# Tuning a minibinder against a Chitinophaga resolvase domain

The target was the N-terminal domain of a resolvase from Chitinophaga.

Target sequence: MKADLYIRARCDNRASQFIFERRQEDALINYCQFNKITIREKVFDNCSAGNFQRPGWSKYFDSIKSSSTKPALLLFTSWDRWSRNIPEMIEARSILRQMEITVMPIDTHDSFSEALKFYSHESEQRSNIDVLHFYMLFMNEMKL

Starting binder sequence: SIYEELFREILKLASPELAKIIEELDKAIVAIDNDPSLSKEEKRAQKMAHLEAAIRQAGLTPDEQKRLMDLASWVLNN

Folding the sequences together gives this model.
Amino acid sequence: MKADLYIRARCDNRASQFIFERRQEDALINYCQFNKITIREKVFDNCSAGNFQRPGWSKYFDSIKSSSTKPALLLFTSWDRWSRNIPEMIEARSILRQMEITVMPIDTHDSFSEALKFYSHESEQRSNIDVLHFYMLFMNEMKL
Amino acid sequence: SIYEELFREILKLASPELAKIIEELDKAIVAIDNDPSLSKEEKRAQKMAHLEAAIRQAGLTPDEQKRLMDLASWVLNN
């Protein structure tokens, strides 16, 4: 089983960035070793999780959509390392699942329901398009 | 149930007005899905009509509506 790792830190200080990246990388490597998962590729970003317009992620996501070789897993330490933009996260996860790539954090349960609960407990209201977008992906997940 | 739990979490993200639209939509979608007298094609067409109505009521721009119409079509055809 092969995995790709996504590592993201948003730090103004180079020493802090190094520490946060190494902590994520070490946790992911240890998880893969314990579970006998082969690491295929590591992707690094120094940016916010507000949307997917990021150098590392954009390049990776474009390449994997057209690639003939793919991992079984896309791993990160927690959901907020990958995205805090619910519509983009759900859309990207759905696209990756169609390619048989499971997206999951290593520090929580790998399920759509747990991801939804995590993001739904944020106190911020969402725009109407985002909420309807999420409902439609919920329909797809529940096979309605 | 897990369905009700997840659906309730989605409603927490919505304004009161949108939450009402989504509640009515979900009731219709579930009723259509559970109707054994409907073919798969009939279910798809009826679900699409309800999705279109919800999209038009949600106070969205034309571009936003188009995006959601495309997504609805994708969801129903997969």
């Amino acid at each position: 089983m092969k995995a790709d790792l996504y590592i993201r830190a948003r730090c103004d200080n180079r020493a802090s960035q190094f520490i946060f990246e190494r902590r994520q990388e070490d946790a992911l490597i240890n998880y893969c070793q314990f579970n006998k998962i082969t690491i295929r590729e590591k992707v690094f970003d120094n940016c916010s999780a507000g949307n997917f317009q990021r150098p590392g992620w954009s390049k990776y996501f474009d390449s994997i959509k057209s690639s003939s070789t793919k991992p079984a897993l896309l791993l990160f330490t927690s959901w907020d390392r990958w995205s805090r933009n619910i519509p983009e996260m759900i859309e990207a996860r759905s696209i990756l699942r169609q390619m048989e790539i499971t997206v999951m954090p290593i520090d929580t349960h790998d399920s759509f329901s747990e991801a939804l609960k995590f993001y739904s407990h944020e106190s911020e209201q969402r725009s109407n398009i985002d909420v309807l977008h999420f409902y439609m992906l919920f329909m797809n997940e529940m096979k309605l | 149930s897990i369905y009700e739990e997840l659906f309730r979490e989605i409603l927490k993200l919505a304004s009161p007005e949108l939450a009402k639209i989504i509640e009515e939509l979900d009731k219709a979608i579930v009723a259509i899905d559970n109707d054994p007298s409907l073919s798969k094609e009939e279910k798809r067409a009826q679900k699409m009509a309800h999705l279109e109505a919800a999209i038009r009521q949600a106070g969205l721009t034309p571009d936003e509506q188009k995006r959601l119409m495309d997504l609805a079509s994708w969801v129903l055809n997969n």

Nothing here was measured in a lab: all structures and effects on binding are a model's predictions.

## 1. Tyr3 to Arg

The Tyr3 to Arg form of the binder was predicted to grip about as tightly as the starting design, which remained the reference. In helix 1, arginine kept tyrosine's packing against target Phe138 and Met142. Contacts with target Leu144 fell away here and elsewhere, apparently at little net cost.

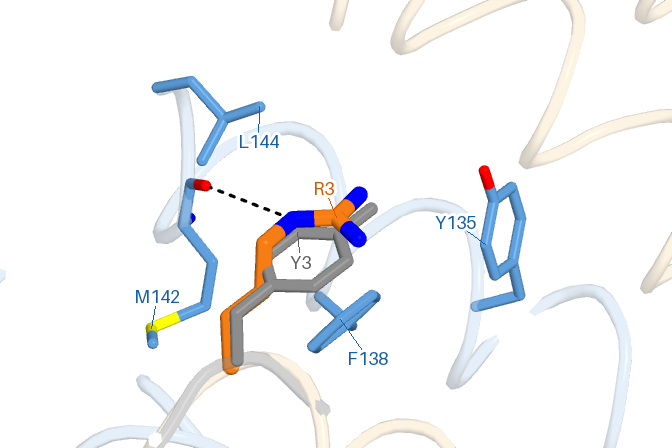
Tyr3 to Arg near target Phe138, Met142 and Leu144, overlaid on the new pose, with the old side chain gray, the new one orange and target residues blue. Throughout, dashed lines are the polar contacts of just the one model drawn; the discussion ignores those that don't recur across predictions.

## 2. Ser15 to Glu, Leu18 to Ser, Ala58 to Glu

Ser15 to Glu, Leu18 to Ser and Ala58 to Glu greatly weakened predicted binding, leaving no reliable pose. Leu18, in helix 2, had rested against target Asn128, Val131 and Leu132, while the other positions also bordered that asparagine. Losing leucine's hydrophobic surface was one plausible cause.

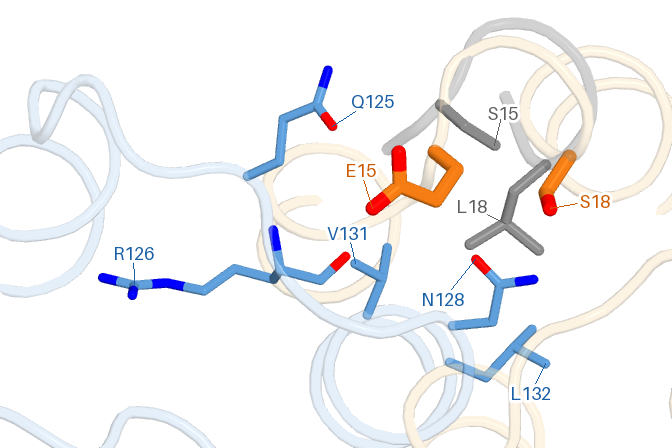
Leu18 to Ser and Ser15 to Glu, laid onto the reference pose near target Asn128, Val131 and Leu132.

## 3. Ser15 to Tyr, Asp26 to Trp

For Ser15 to Tyr with Asp26 to Trp, the computed consequence was a large loss of binding. The mutant could not be placed confidently. Asp26, in helix 2, had hydrogen-bonded to target Tyr135, a role tryptophan would struggle to copy, though either bulky newcomer could have been responsible.

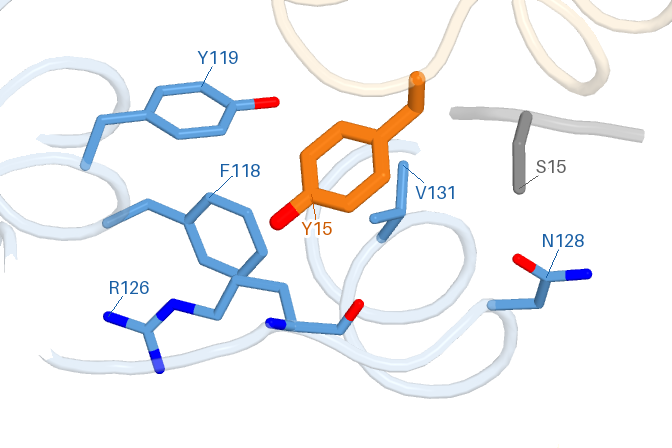
Ser15 to Tyr near target Arg126, Asn128 and Val131.

## 4. Ala14 to Leu

With Ala14 to Leu, modelled binding was weaker than the reference's, and the pose was uncertain. This loop alanine had only grazed target Val131, so there may have been too little room for leucine.

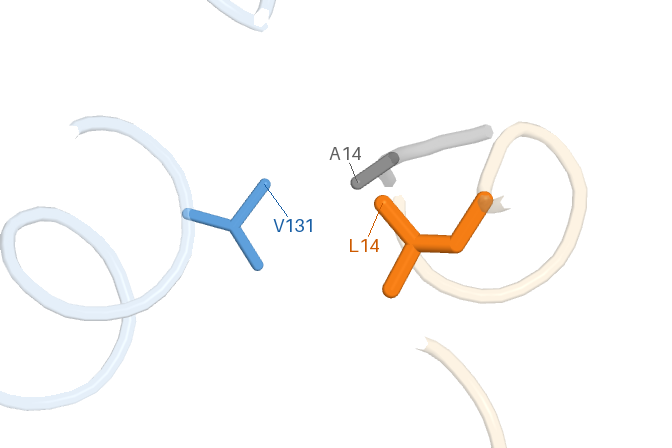
Ala14 to Leu beside target Val131.

## 5. Ile2 to Arg

The Ile2 to Arg mutation boosted predicted affinity, and the mutant became the reference. Isoleucine, at the start of helix 1, had made no lasting contact. Arginine formed a salt bridge with target Glu141 and leaned on target Met142, suggesting that both charge and reach helped. Binder Asn78 also gained a hydrogen bond to target Asn140.

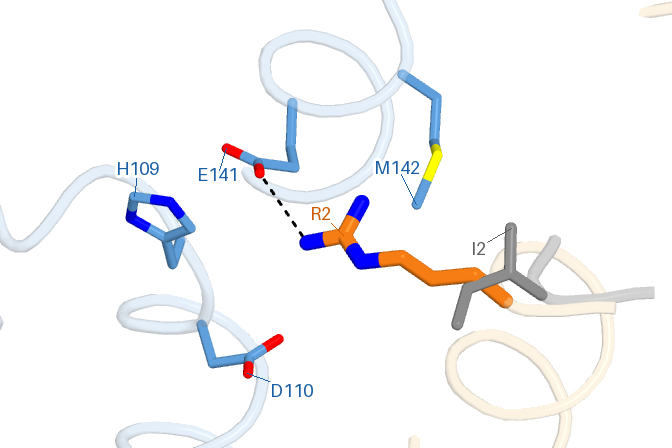
Ile2 to Arg, overlaid on the new pose near target Asp110, Glu141 and Met142.

## 6. Tyr3 to Met, Leu51 to Tyr, Ala54 to Trp

Tyr3 to Met, Leu51 to Tyr and Ala54 to Trp were expected to weaken binding severely. No trustworthy complex emerged. In helix 3, Leu51 had fitted against target Met136 and Met139, and Ala54 had brushed target Leu132. Large rings may have crowded this face.

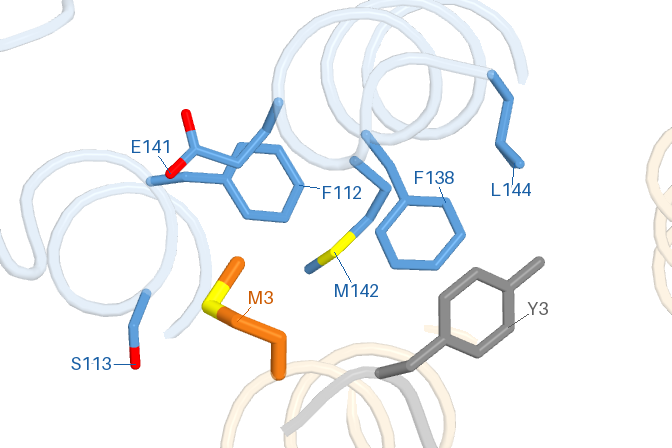
Tyr3 to Met, laid onto the reference pose near target Phe138, Met142 and Leu144.

## 7. Glu9 to Ala, Lys12 to Gln, Leu25 to Ala

The binder carrying Glu9 to Ala, Lys12 to Gln and Leu25 to Ala was predicted to hold on about as tightly, and was not kept. Ala9 still touched target Leu116, and position 12 still had no steady partner. Ala25 hardly reached target Tyr135, but binder Ile10 and Leu51 now met that ring, perhaps compensating.

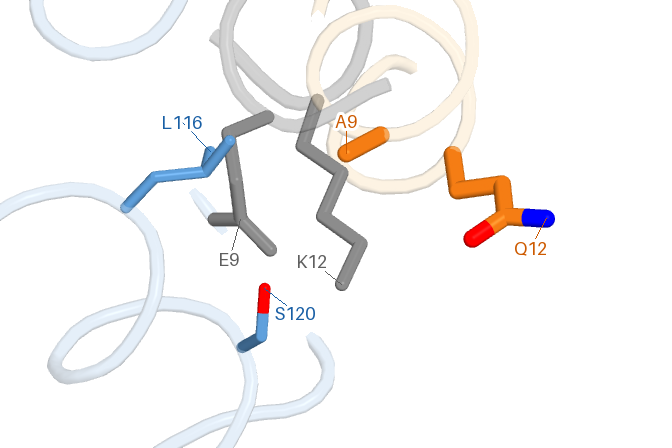
Glu9 to Ala and Lys12 to Gln near target Leu116 and Ser120.

## 8. Tyr3 to Arg, Leu6 to Tyr, Trp74 to Phe

Tyr3 to Arg, Leu6 to Tyr and Trp74 to Phe improved predicted binding, and all three entered the reference. In helix 1, Tyr6 kept leucine's contacts with target Phe112, Phe138 and Met142 while adding hydrogen bonds to target Asp110 and Ser113. A ring tipped with a hydroxyl suits such a greasy patch with a polar rim.

In helix 4, Phe74 settled against target Glu91, whereas tryptophan had touched target Met1, Asn35, Ile37 and Asn140. Arg3 alone had been neutral earlier, so the gain probably involved Tyr6, Phe74 or both.

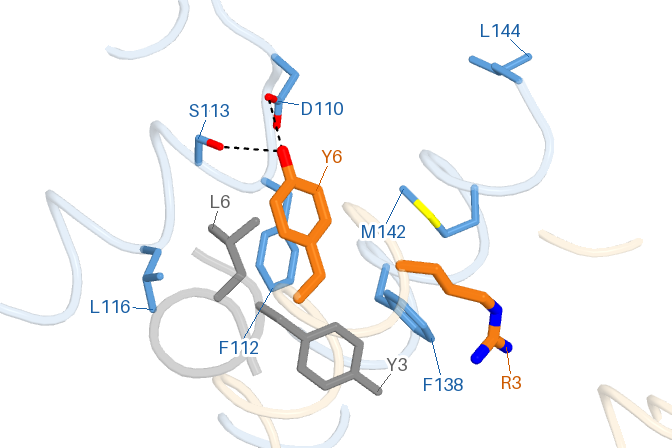
Leu6 to Tyr and Tyr3 to Arg near target Asp110, Phe112, Ser113, Phe138 and Met142.

## 9. Leu18 to Lys

Leu18 to Lys brought a steep loss in predicted complex formation, with no dependable pose. Leucine had lain against target Asn128 and Val131. This lone mutation suggested that the site tolerated a charged side chain poorly in place of a hydrophobic one.

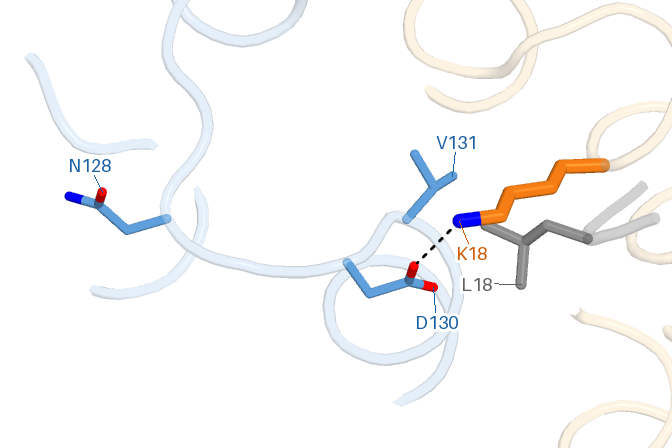
Leu18 to Lys near target Asn128, Asp130 and Val131.

## 10. Leu18 to Phe, Ala72 to Gly

For Leu18 to Phe with Ala72 to Gly, the prediction was much weaker binding than the reference's. Phe18 kept leucine's partners and added target Leu132, so its contacts did not explain the drop. Gly72 nearly lost touch with target Met136 and may have loosened helix 4. Binder Arg2 also lost its salt bridge to target Glu141.

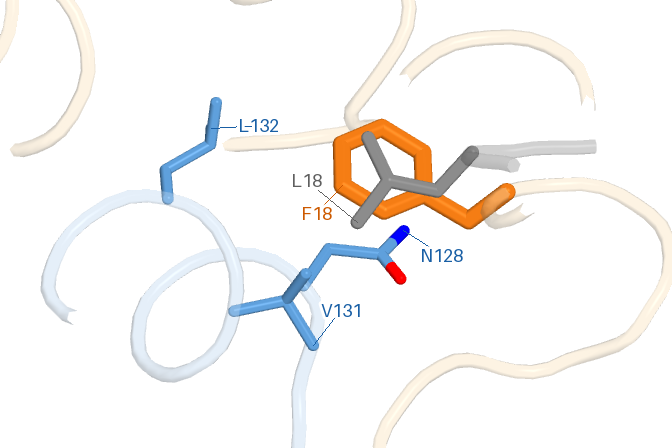
Leu18 to Phe against target Asn128, Val131 and Leu132.

## 11. Arg2 to Lys, Glu9 to Phe, Leu25 to Met

The Arg2 to Lys, Glu9 to Phe and Leu25 to Met mutations badly compromised computed affinity. Lys2 kept the charge but lost the bridge to target Glu141. Position 9 moved from target Leu116 to target Lys117 and Ser120, while Met25 stayed on target Tyr135. Binder Tyr6 lost its hydrogen bonds, hinting that helix 1 sat less well.

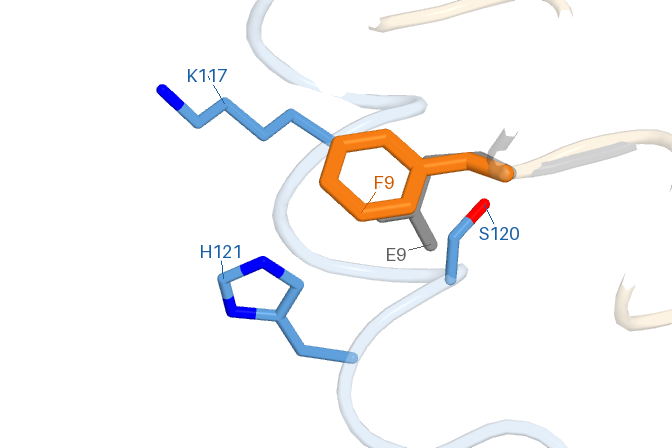
Glu9 to Phe, overlaid on the new pose near target Lys117, Ser120 and His121.

## 12. Ser15 to Glu, Leu18 to Ile, Asp26 to Ile

Ser15 to Glu, Leu18 to Ile and Asp26 to Ile were expected to reduce binding sharply. The binder's placement was unresolved. An isoleucine side chain at 26 cannot hydrogen-bond to target Tyr135, but the reshaped position 18 or the new loop charge could also have mattered.

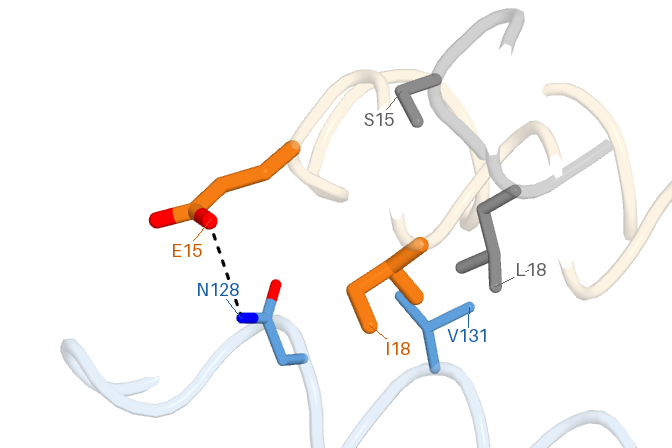
Leu18 to Ile and Ser15 to Glu near target Asn128 and Val131.

## 13. Leu18 to Ile, Phe74 to Val

The form with Leu18 to Ile and Phe74 to Val was modelled as gripping far less tightly. Ile18 still met target Asn128 and Val131, but the smaller Val74 lost target Glu91. The pose shifted, and binder Arg2 and Tyr6 lost their polar links to target Glu141 and Asp110, respectively. Either mutation could have caused the shift.

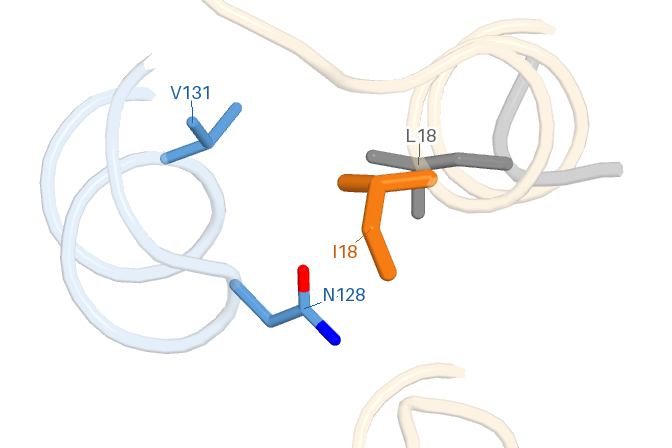
Leu18 to Ile beside target Asn128 and Val131.

## 14. Tyr6 to Gln, Leu13 to Gly, Ala72 to Met

Tyr6 to Gln, Leu13 to Gly and Ala72 to Met weakened predicted binding. Gln6 retained some packing but lacked the hydrogen bonds to target Asp110 and Ser113. Gly13 traded packing against target Arg126 and Phe134 for a backbone hydrogen bond to that arginine, and Met72 scarcely reached target Met136. Thinner contact along helix 1 was a possible cause.

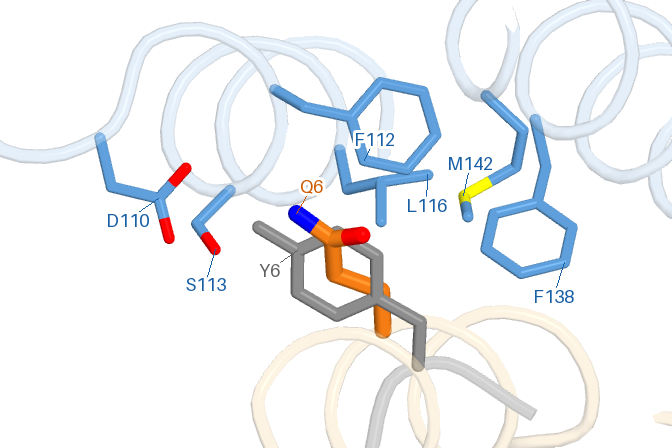
Tyr6 to Gln near target Asp110, Phe112, Ser113, Leu116 and Phe138.

## 15. Leu25 to Ala, Ser73 to Pro

Leu25 to Ala with Ser73 to Pro yielded a computed gain in binding, and this mutant became the reference. The mutated residues' own contacts did not explain it: Ala25 largely withdrew from target Tyr135, and Pro73, like serine, had no steady partner.

Proline may have adjusted helix 4, since binder Leu60, Leu68 and Phe74 gained contacts with target Leu132, His133 and Ile95, respectively. The gain came although binder Arg2 left target Glu141, so that bridge appeared dispensable.

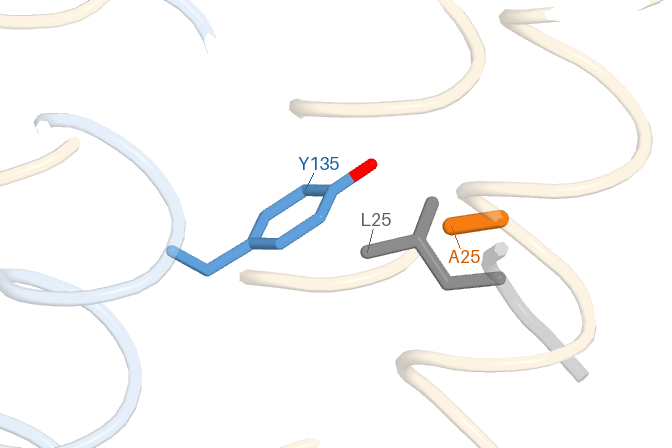
Leu25 to Ala beside target Tyr135.

## 16. Leu18 to Ala, Leu60 to Met, Glu64 to Lys

With Leu18 to Ala, Leu60 to Met and Glu64 to Lys, predicted binding fell far below the reference's, and no convincing pose remained. Loop residue Leu60 had covered target Asn128, Ile129 and Leu132, and Glu64 had touched the same isoleucine. Shrinking Leu18 while altering both probably disturbed this shared patch.

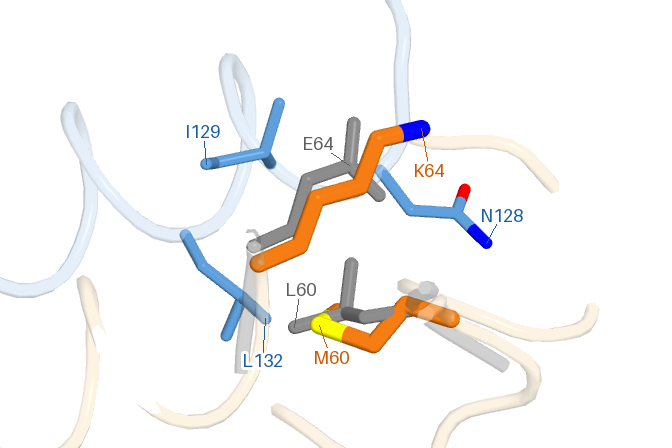
Leu60 to Met and Glu64 to Lys, laid onto the reference pose near target Asn128, Ile129 and Leu132.

## What the target wants from a binder

Mutant 15 was the best design, with far better predicted binding than the start. It carried Ile2 to Arg, Tyr3 to Arg, Leu6 to Tyr, Leu25 to Ala, Ser73 to Pro and Trp74 to Phe.

Final binder sequence: SRREEYFREILKLASPELAKIIEEADKAIVAIDNDPSLSKEEKRAQKMAHLEAAIRQAGLTPDEQKRLMDLAPFVLNN

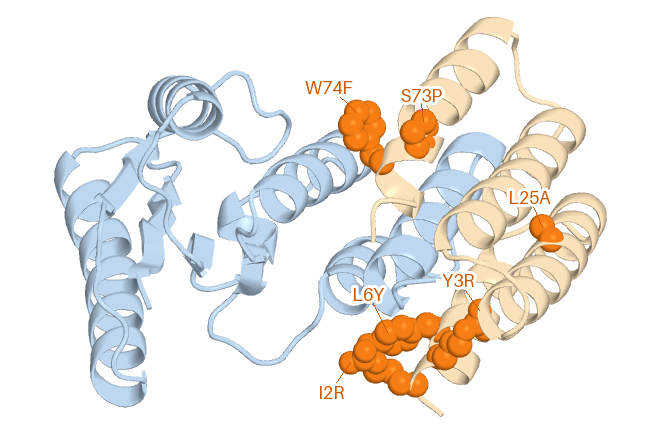
The final complex, with the target pale blue, the binder pale orange and side chains that differ from the start as orange spheres.

The predictions favored a hydrophobic face along the target helix from Asn128 to Met142, supplied by binder Phe7, Ile10, Leu18, Ile22, Leu51, Leu60, Leu68, Leu71 and Val75, though many of these were never varied. Leucine looked especially important at 18: every mutant replacing it fared far worse, although only lysine was tried alone.

Around that face, the predictions favored arginine at binder position 2, which finally paired with target Asp110, and designs with Tyr6 and Asp26 hydrogen-bonding to target Asp110 and Tyr135, respectively. Binder Phe74 lay against target Glu91, Ser94 and Ile95, but like Tyr6, Ala25 and Pro73, it was favored only in combination.

The predictions argued against replacing binder Leu18 or enlarging Ala14 to leucine and, less certainly, against removing Asp26 or putting large rings at binder positions 51 and 54.